Mutating a nanobody against the copper chaperone CopZ

Our target was the copper chaperone CopZ from Mycobacterium.

Target sequence: MTTTILTLPGISSQMCKPAIEGIVAAIEGVAAVDVDVPAKTVTIIHRDNAARLVEAIEEEGFHVADTKMTANSTEVAIELSDYAI

Starting nanobody sequence: QVQLQESGGGLVQPGSSLRLSCAASGFTFSKRFMHWVRQAPGKGPEWVSSINGKGNFINYATSVKGRFSISRDNPSKTLYLQMNSLRPEDSAVYYCARLRAGGDDDSDLSPFYRGQGTQVTVSS

Here is the predicted structure of the unmutated complex.
Amino acid sequence: MTTTILTLPGISSQMCKPAIEGIVAAIEGVAAVDVDVPAKTVTIIHRDNAARLVEAIEEEGFHVADTKMTANSTEVAIELSDYAI
Amino acid sequence: QVQLQESGGGLVQPGSSLRLSCAASGFTFSKRFMHWVRQAPGKGPEWVSSINGKGNFINYATSVKGRFSISRDNPSKTLYLQMNSLRPEDSAVYYCARLRAGGDDDSDLSPFYRGQGTQVTVSS
Repeated sequence: MTTTILTLPGISSQMCKPAIEGIVAAIEGVAAVDVDVPAKTVTIIHRDNAARLVEAIEEEGFHVADTKMTANSTEVAIELSDYAI
Repeated sequence: QVQLQESGGGLVQPGSSLRLSCAASGFTFSKRFMHWVRQAPGKGPEWVSSINGKGNFINYATSVKGRFSISRDNPSKTLYLQMNSLRPEDSAVYYCARLRAGGDDDSDLSPFYRGQGTQVTVSS
């Protein structure tokens, strides 16, 4: 499992959170997702590479300004939102 | 121009059903997630449901899960919300919505393109 943190400057309000989490949760290989509205970030635990995540988000009209990845995804998954697939 | 127009609201008794419709134009409807959001008087807006472009991924707020059903017809560019077992707490203006990036304030509805909404009132 890989943890990817995307920065989406277009995140503007708390209503973005359930909507973007739904968009990301629909992507194959996603195990967990959490949107942090003040930080304008989307944290994703996933199996496949991050290119499909960025593609799907940009198709919905959100620019991805930054991508950060880590190798210890299992520990981060325990700390993330309970948004389930 | 993105245009969304909701219809199908009304005044009904508790336990009734209603079907809301939304006509969409000005964007590639079949490629976009669509959402229903609602706002009751004196309350903040509440996200209700989402559906992906293909219609094969659907999510609901816990308050409506099992009672409401979202669907879409891509050839007619129409979004639907079937509302069963309606309760007084479901009374609200219902908006058909599509996300838009780069909202300019803290308004809870500002991240969406939406129509004028359709009023649903559940009252005995």

Every structure and binding outcome I describe was predicted by computer, not measured.

The first variant put glycine in place of Ala101 in the binder's CDR3, numbering sequentially along the chain. For this mutation, the model expected binding to rise. Alanine had rested against Phe62 in a target loop, whereas glycine only grazed the neighboring Gly61. Meanwhile, the binder's framework residue Trp47 gained contact with target Met15. Perhaps a smaller, more flexible residue let the binder settle differently. This variant became the reference, the design to build on and compare against.

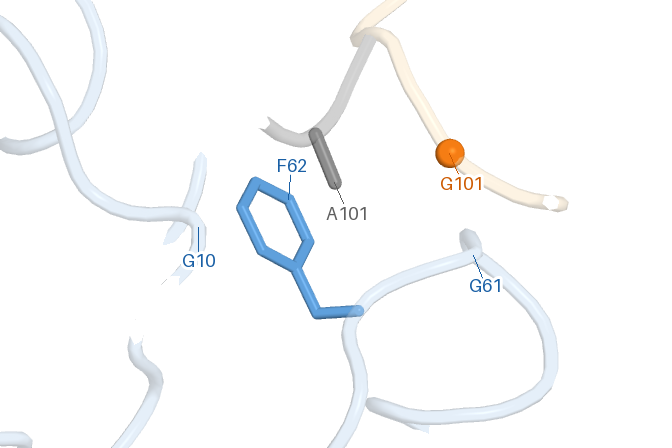
Glycine in place of binder Ala101, with the old side chain in gray, the new residue in orange, and target Gly10, Gly61 and Phe62 in blue. Dashes in these pictures mark polar contacts in a single prediction; the text follows the consensus of the predictions, so the two can differ.

Next came histidine in place of Arg32, in CDR1, and predicted affinity decreased relative to the reference. Arginine had lain against Glu60 on a target helix, forming a salt bridge with its side chain and a hydrogen bond to its backbone. Histidine, shorter and mostly uncharged, merely brushed target Glu59 and Glu60. Arginine stayed.

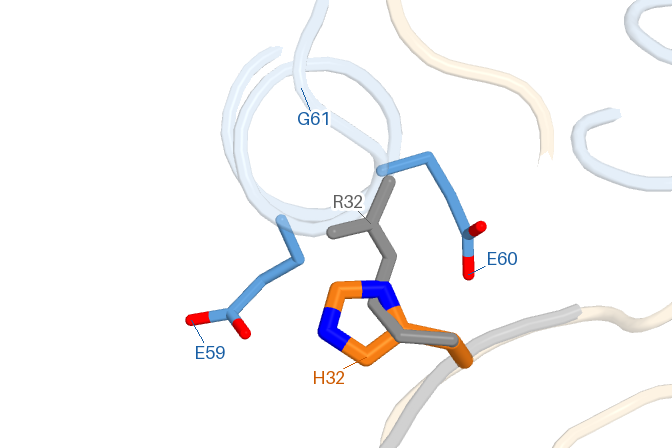
Histidine in place of binder Arg32, with target Glu59, Glu60 and Gly61.

With aspartate in place of Gly101, the binder was expected to bind far less tightly. Glycine had sat just within reach of target Gly61, but this variant could not be placed reliably, so its contacts are unknown. I suspect that a spot favoring glycine over alanine had little room for a larger, charged group. Glycine was kept.

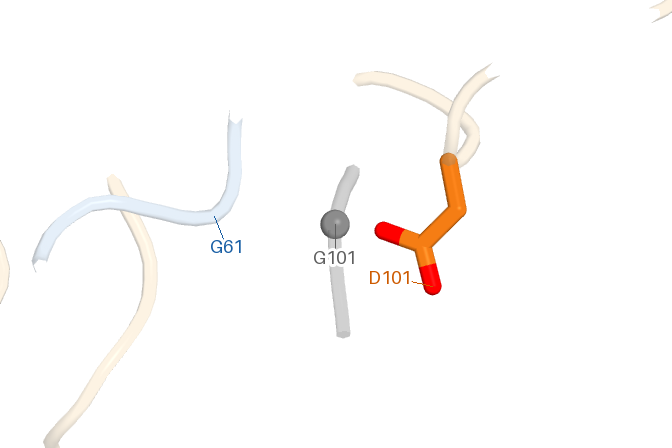
Aspartate in place of binder Gly101, with target Gly61.

When valine in place of Phe57 was modeled in CDR2, the complex was strongly destabilized. The phenylalanine ring had covered target Gly22, Ala25 and Ala26, where a helix runs into a loop. Such small residues leave a shallow surface suited to a broad ring. The variant gave no dependable structure, but valine may have been too short to span that patch.

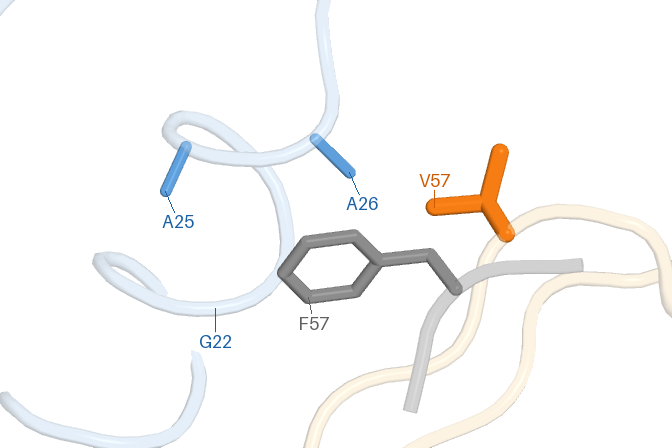
Valine in place of binder Phe57, with target Gly22, Ala25 and Ala26.

Once aspartate was introduced in place of Phe57, the nanobody became a much weaker binder in the prediction. Its position on the target was again uncertain. Aspartate lacks the ring too, and burying its charge against glycine and alanines would probably be costly. The reference kept Phe57.

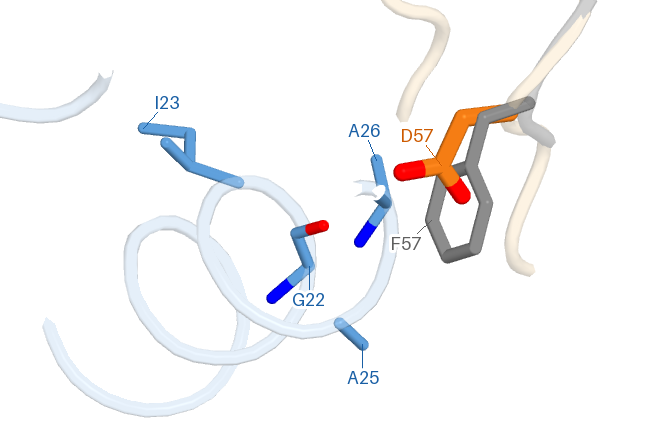
Aspartate in place of binder Phe57, laid onto the earlier design's pose, with target Gly22, Ile23, Ala25 and Ala26.

I'd call arginine in place of Pro111, in CDR3, a loser for predicted binding. Proline had nestled against Cys16 on a target helix. Arginine instead reached target Gly10, lying against it and hydrogen bonding to its backbone. Apparently the new bond did not repay the loss of proline's packing or rigidity, and the mutation was dropped.

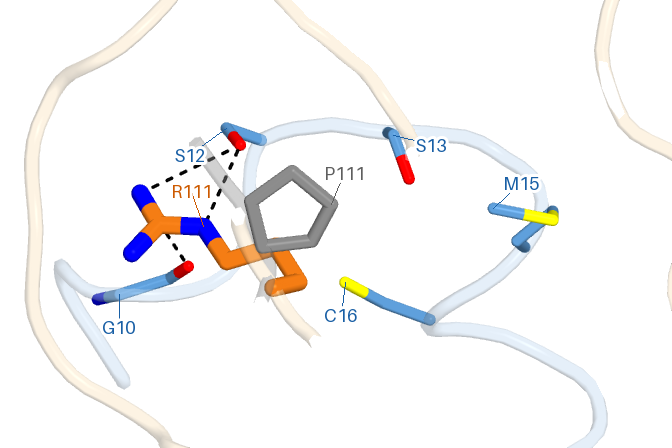
Arginine in place of binder Pro111, with target Gly10, Ser12, Ser13, Met15 and Cys16.

For serine in place of Arg32, the model expected binding to fall sharply. No trustworthy arrangement of the complex emerged. Serine can make hydrogen bonds, but it has neither the reach nor the charge that arginine brought to target Glu60, which likely explains the loss. The reference stood.

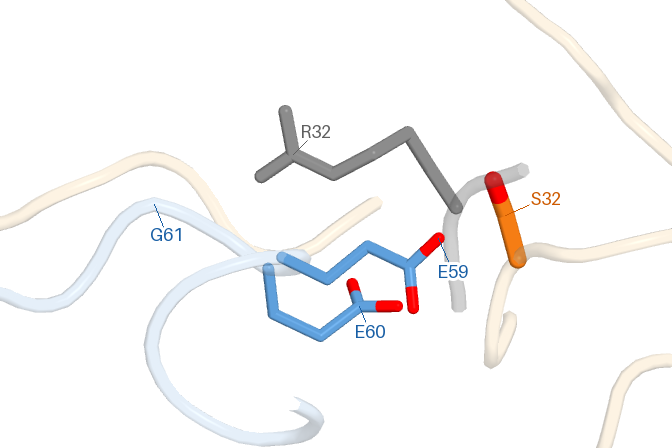
Serine in place of binder Arg32, with target Glu59, Glu60 and Gly61.

Another variant carried aspartate in place of Leu109, in CDR3, and predicted affinity dropped far below that of the reference. Leucine had made no consistent contact with the target, and the variant's placement was unreliable, so contacts don't explain this result. Leucine might have helped to shape the loop, and it was retained.

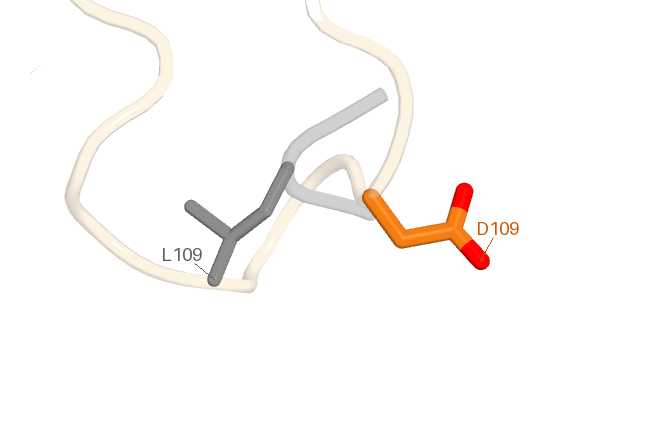
Aspartate in place of binder Leu109, with no target residue near enough to draw.

With histidine in place of Phe33 in CDR1, plus aspartate in place of Lys54 and serine in place of Asn56 in CDR2, the binder was expected to bind more tightly. Histidine preserved the packing against target Ile23 and Glu60, and the hydrogen bond from the binder's backbone to Glu60, but gave up target Gly22. Binder Trp47 also lost target Met15. Neither CDR2 position engaged the target steadily, before or after. The contacts offer no clear reason for the gain, and I can't credit any one mutation. All three entered the new reference.

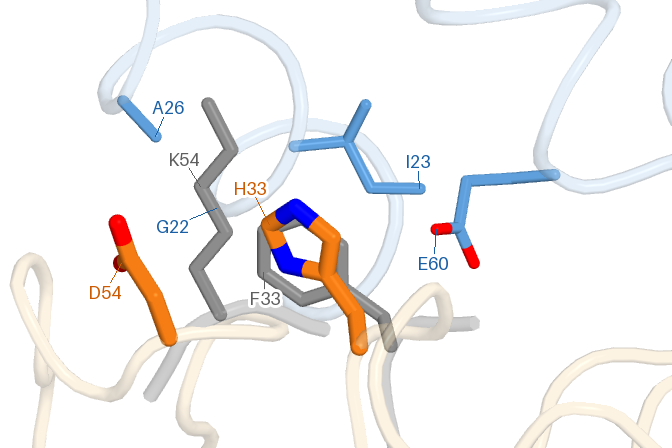
Histidine in place of binder Phe33 and aspartate in place of binder Lys54, with target Gly22, Ile23, Ala26 and Glu60.

When phenylalanine in place of His33, alanine in place of Gly101 and glycine in place of Asp104 were modeled together, the complex was destabilized. Phenylalanine added contact with target Gly22 and Ala26, and alanine leaned on target Phe62 again, while CDR3 position 104 had no lasting contact either way. So more packing did not mean better predicted binding, though the blame can't be divided among the mutations. None was kept.

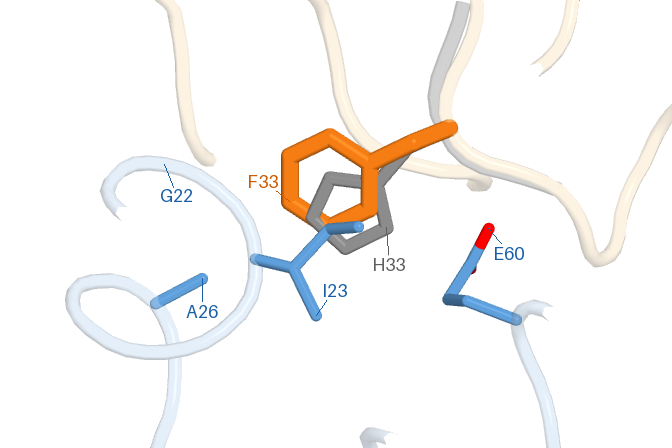
Phenylalanine in place of binder His33, with target Gly22, Ile23, Ala26 and Glu60.

Once aspartate was introduced in place of Ser107, in CDR3, the nanobody became a tighter binder in the model. Neither residue held on to the target directly, but binder Trp47 regained its contact with target Met15. My guess is an indirect effect, through the loop's shape or charge. This variant became the reference.

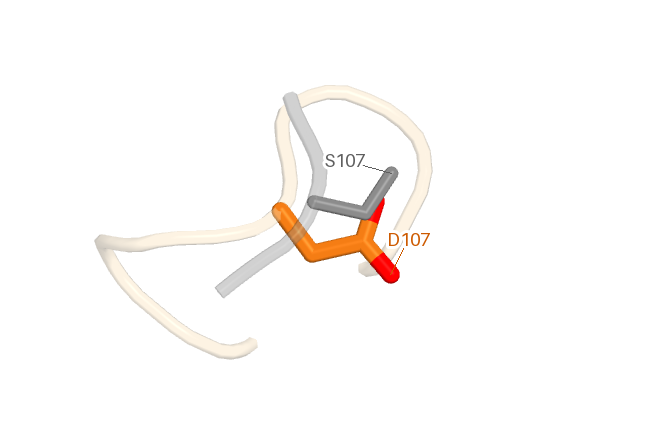
Aspartate in place of binder Ser107, with no target residue near enough to draw.

I'd call threonine in place of Asp108, next door, a heavy loser for predicted binding. Aspartate had sat against Ser13 in a target loop and hydrogen bonded to it through its own backbone. Threonine kept neither interaction, and the salt bridge from binder Asp105 to Lys40, on a target strand, vanished too. That wider loss suggests the branched side chain rearranged CDR3. Asp108 stayed.

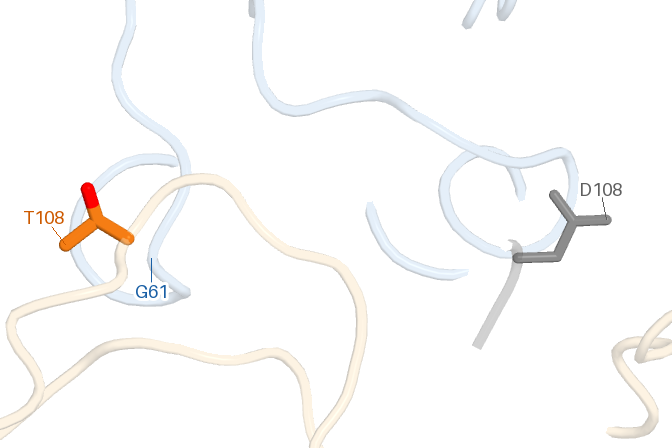
Threonine in place of binder Asp108, with the old binder laid onto the new pose and target Gly61 drawn.

For valine in place of Leu109, the model expected binding to fall steeply. In this reference leucine only skimmed target Met15, and valine just as faintly touched target Ser12. Elsewhere, binder Trp47 lost Met15, and binder Asp108 lost its backbone hydrogen bond to target Ser13. Since both a charged and a hydrophobic replacement fared badly, I infer that leucine's particular shape supported the loop. It remained in place.

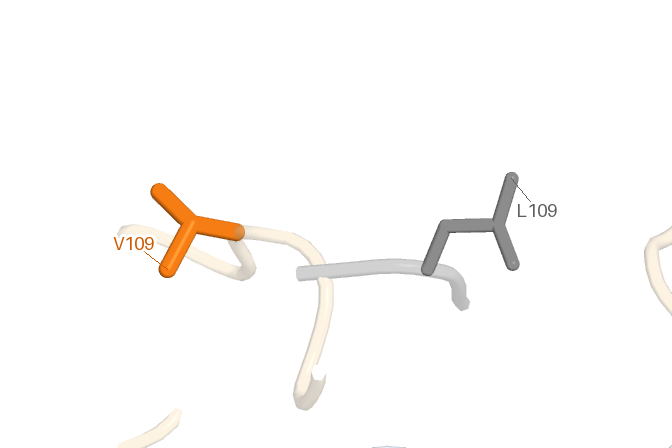
Valine in place of binder Leu109, with the old binder laid onto the new pose and no target residue near enough to draw.

Then came tyrosine in place of Arg32, and predicted affinity decreased greatly relative to the reference. The model could not settle on a bound structure. Tyrosine is long and can donate a hydrogen bond, but it cannot replace arginine's salt bridge to target Glu60, so size alone seemed insufficient. The variant was set aside.

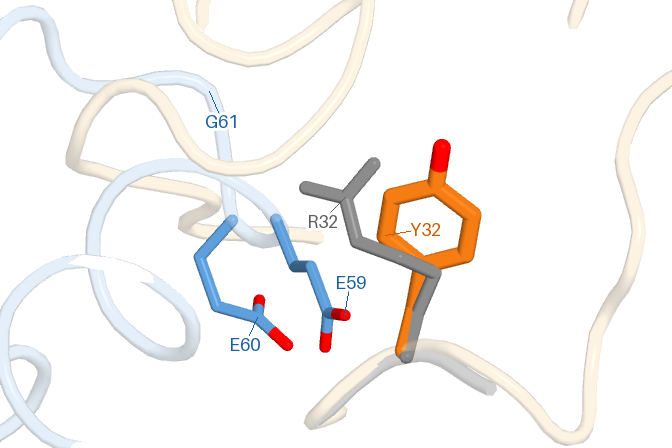
Tyrosine in place of binder Arg32, laid onto the earlier design's pose, with target Glu59, Glu60 and Gly61.

With asparagine in place of Gly103, in CDR3, the binder was expected to bind much less tightly. Glycine had lightly touched target Gly10 and Ser12. Asparagine found no stable contact, and binder Asp105 lost its salt bridge to target Lys40. The loop may have needed glycine's small size or backbone freedom to present that aspartate. Glycine was retained.

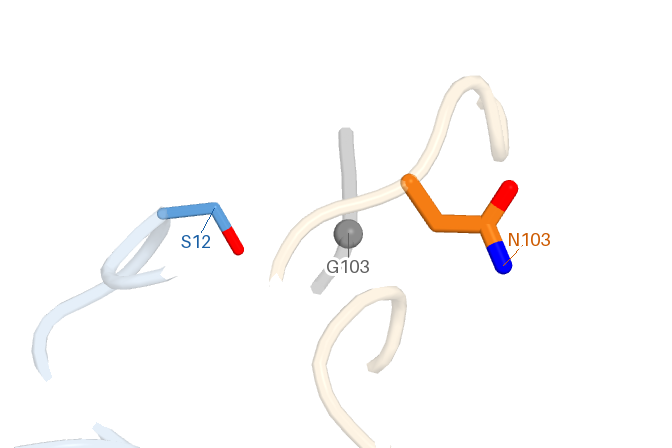
Asparagine in place of binder Gly103, with target Ser12.

When phenylalanine in place of Arg32 was modeled, the complex was severely destabilized. There was no reliable geometry to inspect, but a nonpolar ring can offer target Glu60 neither a salt bridge nor a side-chain hydrogen bond. Like histidine, serine and tyrosine, it pointed to a need for a long, positively charged residue, and arginine stayed.

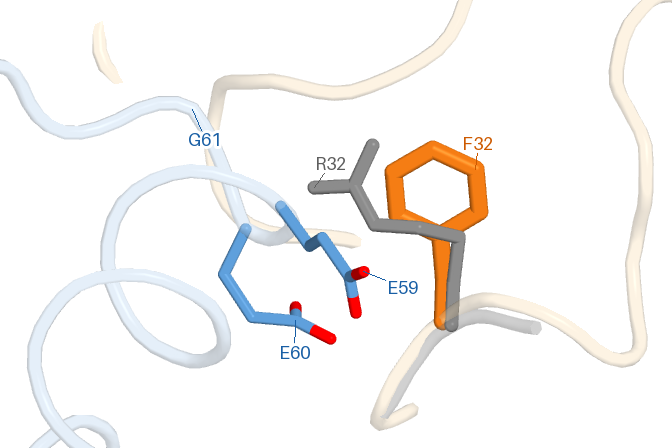
Phenylalanine in place of binder Arg32, laid onto the earlier design's pose, with target Glu59, Glu60 and Gly61.

The best design overall therefore carried histidine in place of Phe33, aspartate in place of Lys54, serine in place of Asn56, glycine in place of Ala101 and aspartate in place of Ser107. It was predicted to bind far better than the starting nanobody, and its interface was modeled with confidence.

Final nanobody sequence: QVQLQESGGGLVQPGSSLRLSCAASGFTFSKRHMHWVRQAPGKGPEWVSSINGDGSFINYATSVKGRFSISRDNPSKTLYLQMNSLRPEDSAVYYCARLRGGGDDDDDLSPFYRGQGTQVTVSS

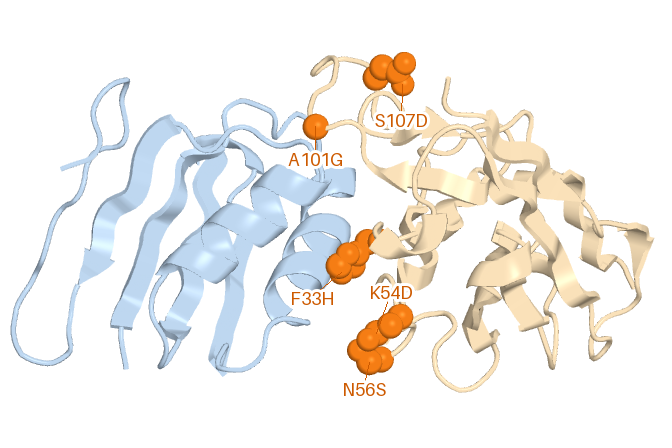
The whole final complex, with the target in pale blue, the binder in pale orange and the side chains that differ from the start as orange spheres.

So what does CopZ want from a binder? The predictions favored arginine at binder position 32 to pair with target Glu60, and a broad ring at 57 over target Gly22, Ala25 and Ala26. At 33, either histidine or phenylalanine covered target Ile23 and Glu60, and histidine was favored only alongside other mutations. Largely hydrophobic packing did more of the work: binder Val37, Pro45, Trp47 and Phe112 gathered around target Met15, while binder His35, Leu99 and Phe112 met target Ala19, though none of these was varied. Proline at 111, against target Cys16, was preferred to arginine.

Elsewhere in CDR3, the predictions favored glycines at 101 and 103, leucine at 109 and aspartates at 107 and 108, in a loop that brought Asp105 to target Lys40 and Asp108 to target Ser13. They argued against replacing Arg32 with an uncharged residue, putting a small or acidic side chain at 57, or enlarging those glycines. They also cautioned against assuming that a loop residue is free to change just because it hardly meets the target.